Biochemist: The target is the hemerythrin HHE cation-binding protein from an unclassified Sulfurimonas.

Target sequence: MSNIKEFLTNDHRECDETFAQMEDAVANNNDEVLLKFEKFYDDLNNHFSMEEIVLFQALAQVSDIKNNPAKLMEMEHEQMRELLSKMRNALEQKDKDRFFSASETLMILMQQHNMKEEQILYTLAQQHLEDDAEHLISRMRSVVY

Starting minibinder: SIRELMEKYKEESDKMYDDLMKRLKNNPNMSDEHREKAIANFEKAFGADTKATYEWLLEEIEQ

Predicted structure:
Amino acid sequence: MSNIKEFLTNDHRECDETFAQMEDAVANNNDEVLLKFEKFYDDLNNHFSMEEIVLFQALAQVSDIKNNPAKLMEMEHEQMRELLSKMRNALEQKDKDRFFSASETLMILMQQHNMKEEQILYTLAQQHLEDDAEHLISRMRSVVY
Amino acid sequence: SIRELMEKYKEESDKMYDDLMKRLKNNPNMSDEHREKAIANFEKAFGADTKATYEWLLEEIEQ
């Protein structure tokens, strides 16, 4: 069964996992820190791209939704992209204190952002885009960051 | 319904506040100075974000 809410919510949990693996690597001075960071970086940006290219465009065409929050979500995506850049710079400078300051800020923003999407946006998407769900999920799977 | 979404959102937001505050207080990778600033910023921003989201949902009901 193709379910937009389940698909995107599962992707949030995958991003949560790569985030945790990245922080563990930094905390333990693991030789794979940069690999773990890039994995998280790519997963999160791929998630943003799936939403921005496919989901938000589809939601913009639904006339029954009076207050489409896609613009707000896109603004939050840009805030998180800025934090990713700060985290990368901190790793390049080998500054763990700056890294964890930025990553804690990102974690909080990401969790609040994801909750709004899961409780509100994805629920609306599931309700209004159900007939197109299989197609939209296929398009999102094809998005390359 | 929108009202059901509002009730669910409020419940989940309260749980998240508690979870995130606990994570902030117990994060071993932050200096005490950074932790203190992060908690203060979190308390200010989290409530504002929840309120703004709740008001957005109310507008969907009221027209």
């Amino acid at each position: 069964m193709s379910n937009i809410k389940e698909f995107l919510t599962n992707d949030h949990r995958e991003c949560d996992e790569t985030f945790a693996q990245m922080e563990d690597a930094v905390a333990n001075n693991n030789d794979e820190v940069l690999l773990k960071f890039e994995k998280f970086y790519d997963d999160l940006n791929n998630h943003f791209s799936m939403e921005e290219i496919v989901l938000f465009q589809a939601l913009a065409q639904v006339s029954d939704i009076k207050n489409n929050p896609a613009k707000l979500m896109e603004m939050e995506h840009e805030q998180m992209r800025e934090l990713l850049s700060k985290m990368r710079n901190a790793l390049e400078q080998k500054d763990k204190d700056r890294f964890f300051s930025a990553s804690e800020t990102l974690m909080i923003l990401m969790q609040q952002h994801n909750m709004k999407e899961e409780q509100i946006l994805y629920t609306l998407a599931q309700q209004h885009l159900e007939d197109d769900a299989e197609h939209l999920i296929s398009r999102m799977r094809s998005v390359v960051y | 319904s929108i009202r059901e979404l509002m009730e669910k959102y409020k419940e989940e937001s309260d749980k998240m506040y508690d979870d995130l505050m606990k994570r902030l207080k117990n994060n071993p990778n932050m200096s005490d100075e950074h932790r203190e600033k992060a908690i203060a910023n979190f308390e200010k921003a989290f409530g504002a974000d929840t309120k703004a989201t709740y008001e957005w949902l109310l507008e969907e009901i009221e027209q």

Structural biologist: Every structure and binding outcome here is a prediction, with no affinity measurement behind it.

Biochemist: What does Leu24Lys do in the binder's first helix?

Structural biologist: It is predicted to weaken binding greatly, so the starting design remains the parent, our best so far. Leu24 packs against the target's Glu104 and Ile108. Lysine forms a salt bridge with Glu104 but leaves Ile108, and the binder's Asn27 and His34 lose hydrogen bonds. The charge pair apparently cannot replace nonpolar packing.

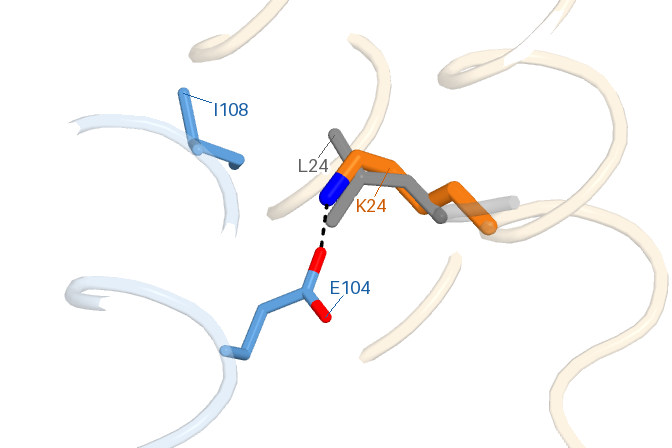
Leu24Lys beside target Glu104 and Ile108, with the old side chain gray, the new one orange and target residues blue. Here and below, any dashes link polar atoms that lie close in one sampled model; the description keeps to bonds found in a majority of the models.

Biochemist: And Met30Leu, in the loop between the binder's helices?

Structural biologist: This is predicted to strengthen binding, and becomes the parent. Methionine rests on the target's Glu104, while leucine also reaches Phe100. A branched hydrocarbon against that ring plausibly outweighs the few contacts lost elsewhere.

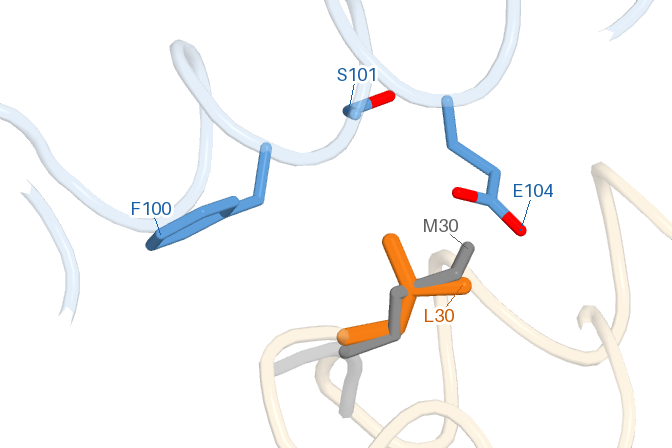
Met30Leu with target Phe100, Ser101 and Glu104.

Biochemist: What about Lys8Leu in the first helix with Phe46Leu in the second?

Structural biologist: Predicted binding is much weaker. Position 8 only grazes the target's Gln119 either way, whereas the packing of Phe46 on target Gln112 mostly disappears. That loss may matter, but this variant cannot separate the substitutions.

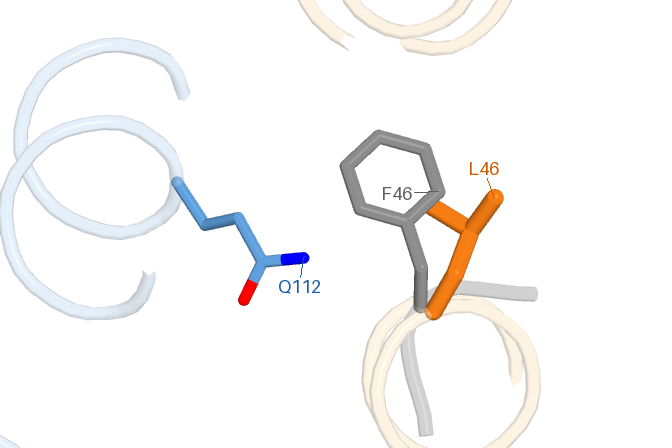
Phe46Leu with target Gln112.

Biochemist: Suppose Phe46Leu comes with Glu12Thr, in the first helix?

Structural biologist: That pair is also expected to weaken binding sharply. Thr12 settles against the target's Met115, which glutamate only brushes, but Leu46 has no lasting hold on Gln112. Either substitution could contribute.

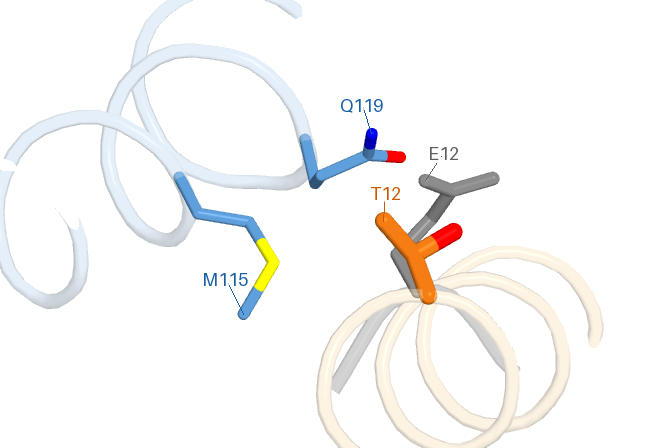
Glu12Thr with target Met115 and Gln119.

Biochemist: How do Phe46Tyr and Glu60His fare, both in the second helix?

Structural biologist: Predicted binding hardly changes, so the parent stays. Tyrosine keeps a ring against the target's Gln112. His60 gives up glutamate's hydrogen bonds to target Asn67, but keeps one to the Lys66 backbone and adds packing on Ile65, perhaps an even trade.

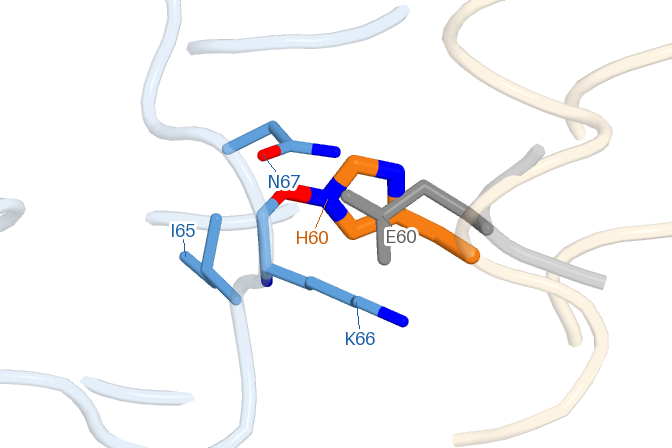
Glu60His with target Ile65, Lys66 and Asn67.

Biochemist: And Leu5Ala in the first helix with His34Trp in the second?

Structural biologist: They leave modelled binding about level, and neither is kept. Little alanine loses leucine's contact with the target's Thr123. Tryptophan trades histidine's contacts with target Asp97 for a hydrogen bond to Ser101 and packing on Glu104. A gain could be masking a loss.

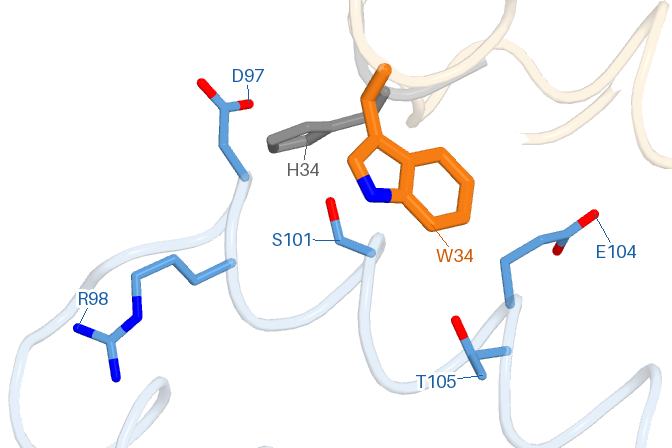
His34Trp with target Asp97, Ser101, Glu104 and their neighbors.

Biochemist: What happens with Trp56Val, late in the second helix?

Structural biologist: A large loss of binding is predicted. Tryptophan lies against the target's Asn67, Pro69 and Ile120 and hydrogen-bonds to the Asn67 backbone. Valine merely skims Asn67, probably because it is short and has no side-chain donor.

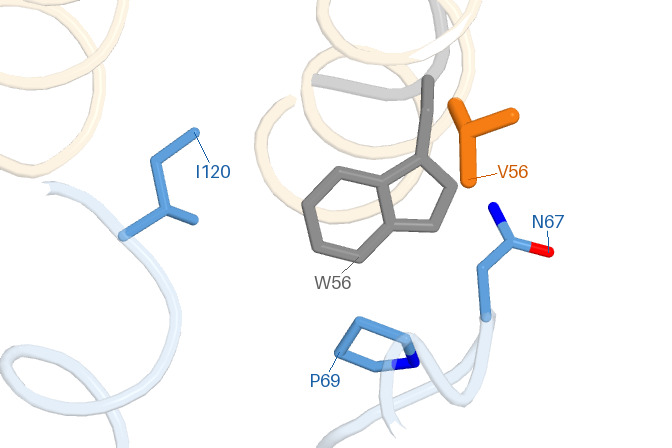
Trp56Val with target Asn67, Pro69 and Ile120.

Biochemist: What does Phe46Leu do alone?

Structural biologist: It is predicted to weaken binding, though less than either pair containing it. Leucine nearly loses touch with the target's Gln112, and the binder's Glu60 lets go of target Lys66. Being hydrophobic seems insufficient here without a ring's reach and flat face.

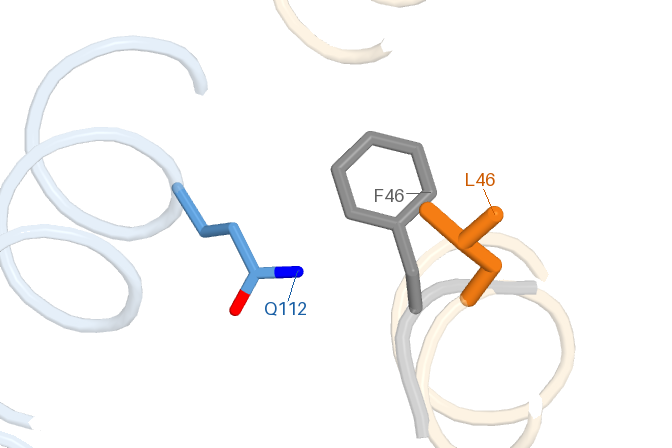
Phe46Leu with target Gln112.

Biochemist: And Asp49Leu, midway along the second helix?

Structural biologist: Binding weakens considerably in the prediction. Aspartate sits near the target's like-charged Glu76 but forms a salt bridge with its Lys116. Leucine packs on Glu76 and Gln112 instead. I infer that the bridge is worth more than relieving the repulsion.

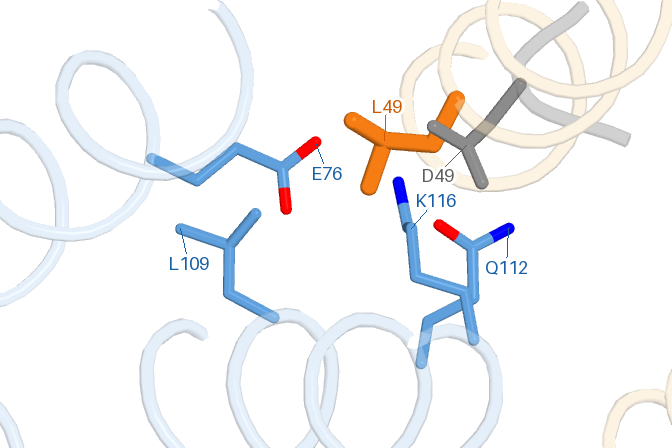
Asp49Leu with target Glu76, Leu109, Gln112 and Lys116.

Biochemist: What about Leu24Tyr in the first helix with Leu30Asn in the loop?

Structural biologist: They are predicted to weaken binding severely, and the variant has no reliable placement on the target. The parent's leucines cover target Phe100, Glu104 and Ile108. Extra bulk or polarity might disturb that patch, but the new contacts are unknown.

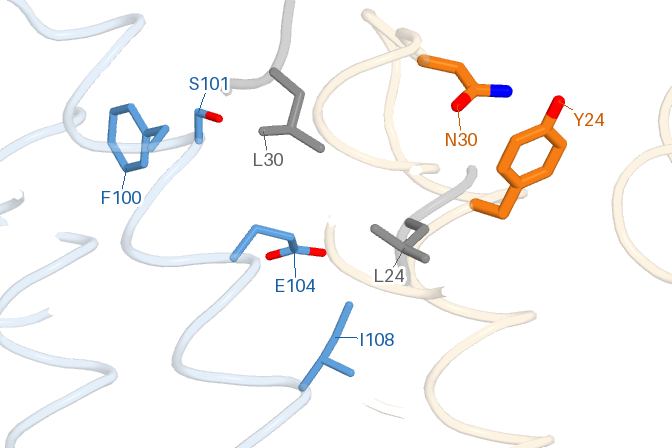
Leu30Asn and Leu24Tyr, overlaid on the parent's pose, with target Phe100, Ser101, Glu104 and Ile108.

Biochemist: And Ser13Ala in the first helix with Asn29Gln in the loop?

Structural biologist: No real change in binding is predicted, so the parent stands. Alanine sits more snugly than serine against the target's Met115, and glutamine lies on target Phe100 as asparagine does. Both are conservative replacements.

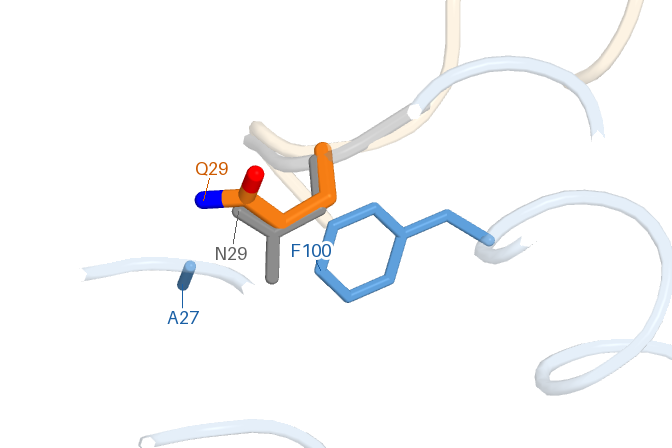
Asn29Gln with target Ala27 and Phe100.

Biochemist: How does Tyr9Ile fare in the first helix?

Structural biologist: Expect much weaker binding. Tyrosine packs against the target's Met115, Lys116 and Ile120. Isoleucine swaps Lys116 for Gln119, and the binder's Leu5, Leu24 and Glu60 each lose a contact. The broad ring may help seat the whole binder.

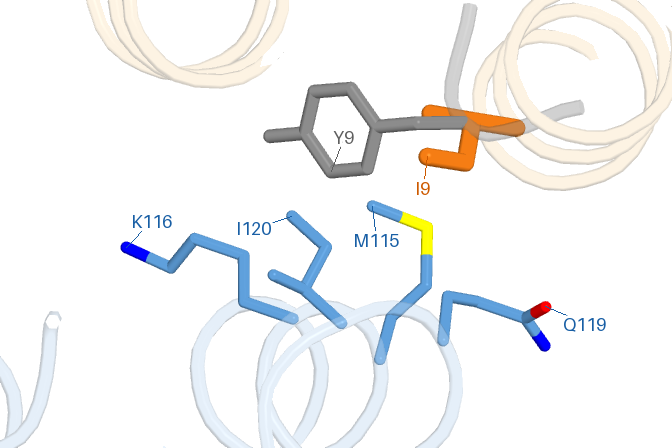
Tyr9Ile with target Met115, Lys116, Gln119 and Ile120.

Biochemist: What of Phe42Trp with Thr53Glu, both in the second helix?

Structural biologist: Predicted binding falls steeply, with the docking too uncertain to read. In the parent, Phe42 meets the target's Ile108 and Thr53 its Lys116. Crowding by tryptophan or another negative charge near the binder's Asp49 could be responsible, but both are guesses.

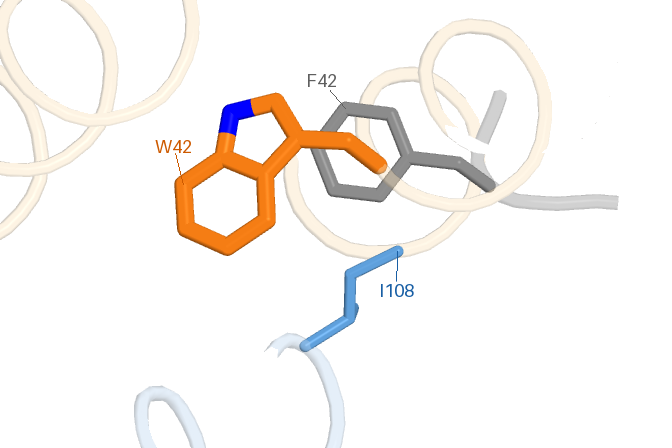
Phe42Trp with target Ile108.

Biochemist: And Leu5Ile, early in the first helix?

Structural biologist: The prediction is stronger binding, making this the new parent. Leucine packs on the target's Thr123, while isoleucine also engages Ile120 and Leu124. The two are the same size, so branching nearer the backbone probably fits this largely nonpolar patch better.

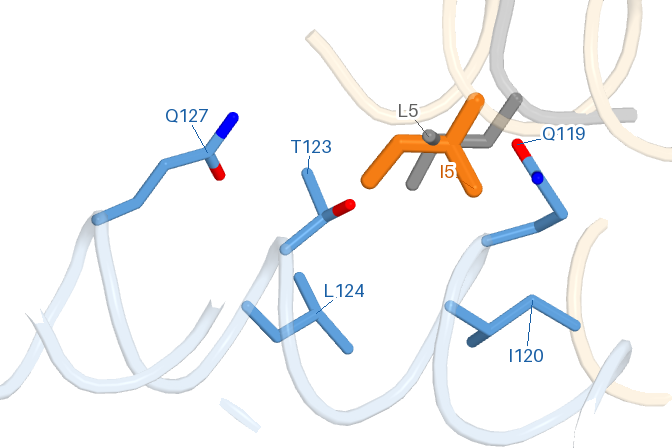
Leu5Ile with target Ile120, Thr123, Leu124 and their neighbors.

Biochemist: What does Trp56Tyr do?

Structural biologist: Computed binding is essentially unchanged, and tryptophan stays. Tyrosine loses the target's Pro69, Ile120 and Leu124, yet still packs on Asn67 and hydrogen-bonds to its backbone. Since valine lacks that grip, Asn67 looks like the important partner.

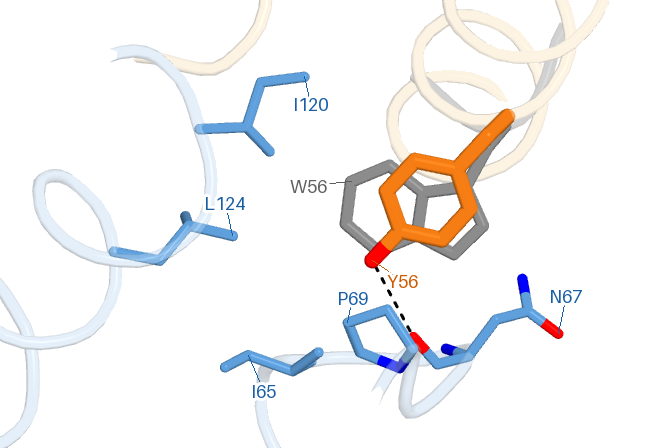
Trp56Tyr with target Ile65, Asn67, Pro69, Ile120 and Leu124.

Biochemist: And Lys8Gly, in the first helix?

Structural biologist: It makes little predicted difference and is not carried forward. Both residues have only glancing contact with the target's Gln119, so there seems little to lose, although glycine generally makes helices less stable.

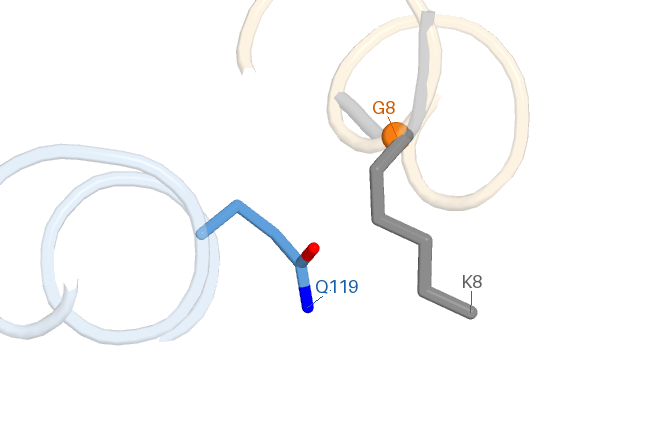
Lys8Gly with target Gln119.

Biochemist: What about Asn27Thr in the loop?

Structural biologist: Predicted binding holds steady, as does the parent. Threonine loses asparagine's hydrogen bond to the target's Glu104, and the binder's Leu24 slips off that residue too. The bond appears dispensable, perhaps because water can replace it.

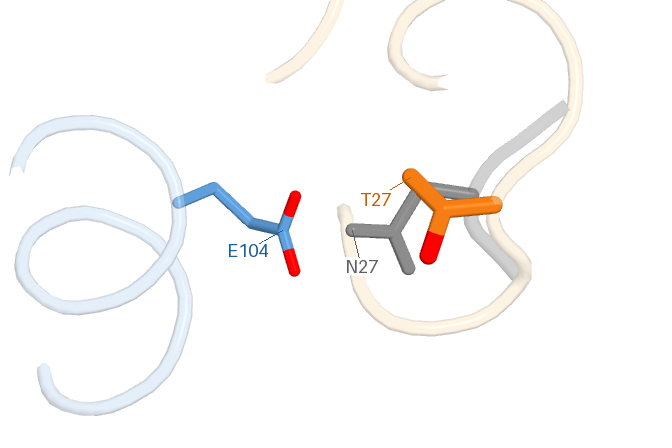
Asn27Thr with target Glu104.

Biochemist: And Phe46Gln, in the second helix?

Structural biologist: That is predicted to weaken binding. Glutamine makes scant contact with the target's Gln112, and a new hydrogen bond to it from the binder's Tyr17 apparently does not compensate. Together with the leucine and tyrosine variants, this suggests position 46 needs a ring.

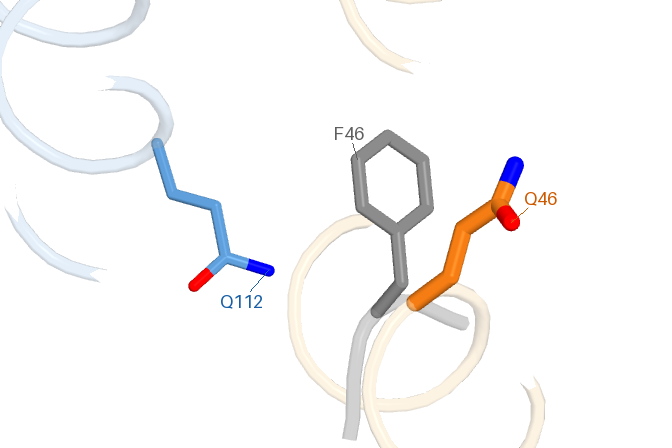
Phe46Gln with target Gln112.

Biochemist: What do Ile2Met and Met16Leu do in the first helix?

Structural biologist: Together they are predicted to strengthen binding, and both are kept. Position 2 stays at the fringe of the target's Leu124, and Leu16 packs on Gln111, Gln112 and Met115 just as methionine does. The contacts do not explain the gain, and neither substitution can be credited alone.

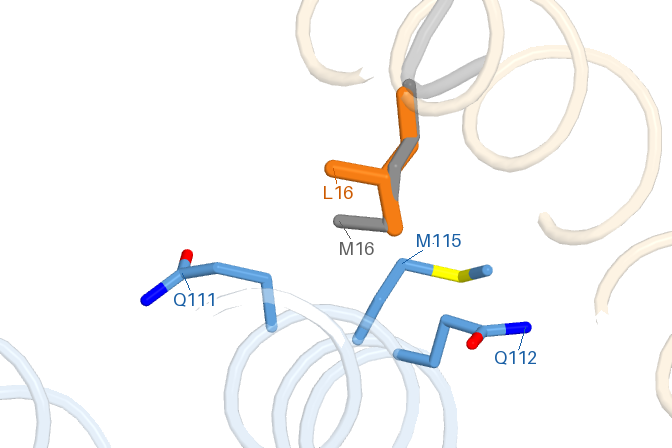
Met16Leu with target Gln111, Gln112 and Met115.

Biochemist: Which design is best overall?

Structural biologist: That one, carrying Ile2Met, Leu5Ile, Met16Leu and Met30Leu. It is predicted to bind far more strongly than the starting design, and its interface is modelled with confidence.

Final sequence: SMREIMEKYKEESDKLYDDLMKRLKNNPNLSDEHREKAIANFEKAFGADTKATYEWLLEEIEQ

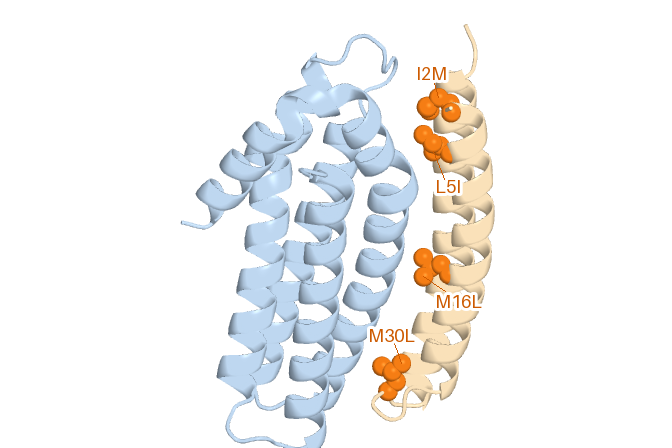
The final complex, with the target pale blue, the binder pale orange and side chains that differ from the start as orange spheres.

Biochemist: So what does this target want from a binder?

Structural biologist: The predictions favor branched nonpolar side chains along the target's helical face: binder Ile5 against Ile120, Thr123 and Leu124, Leu24 against Ile108, and Leu30 against Phe100. The binder's Leu16 and Leu20 cover the stretch between, around target Gln111.

They also favor rings at binder position 9, against Met115 and Ile120, at 46, against Gln112, and at 56, where tryptophan or tyrosine can hydrogen-bond to the Asn67 backbone. Position 49 appears to need a negative charge for target Lys116. Binder positions 13, 27 and 29 tolerate conservative changes, and position 8 accepts glycine.

They argue against replacing those rings with smaller, nonaromatic side chains, putting lysine at 24, or trading the Asp49 salt bridge for hydrophobic contact. Leu24Tyr with Leu30Asn, and Phe42Trp with Thr53Glu, are also combinations to avoid.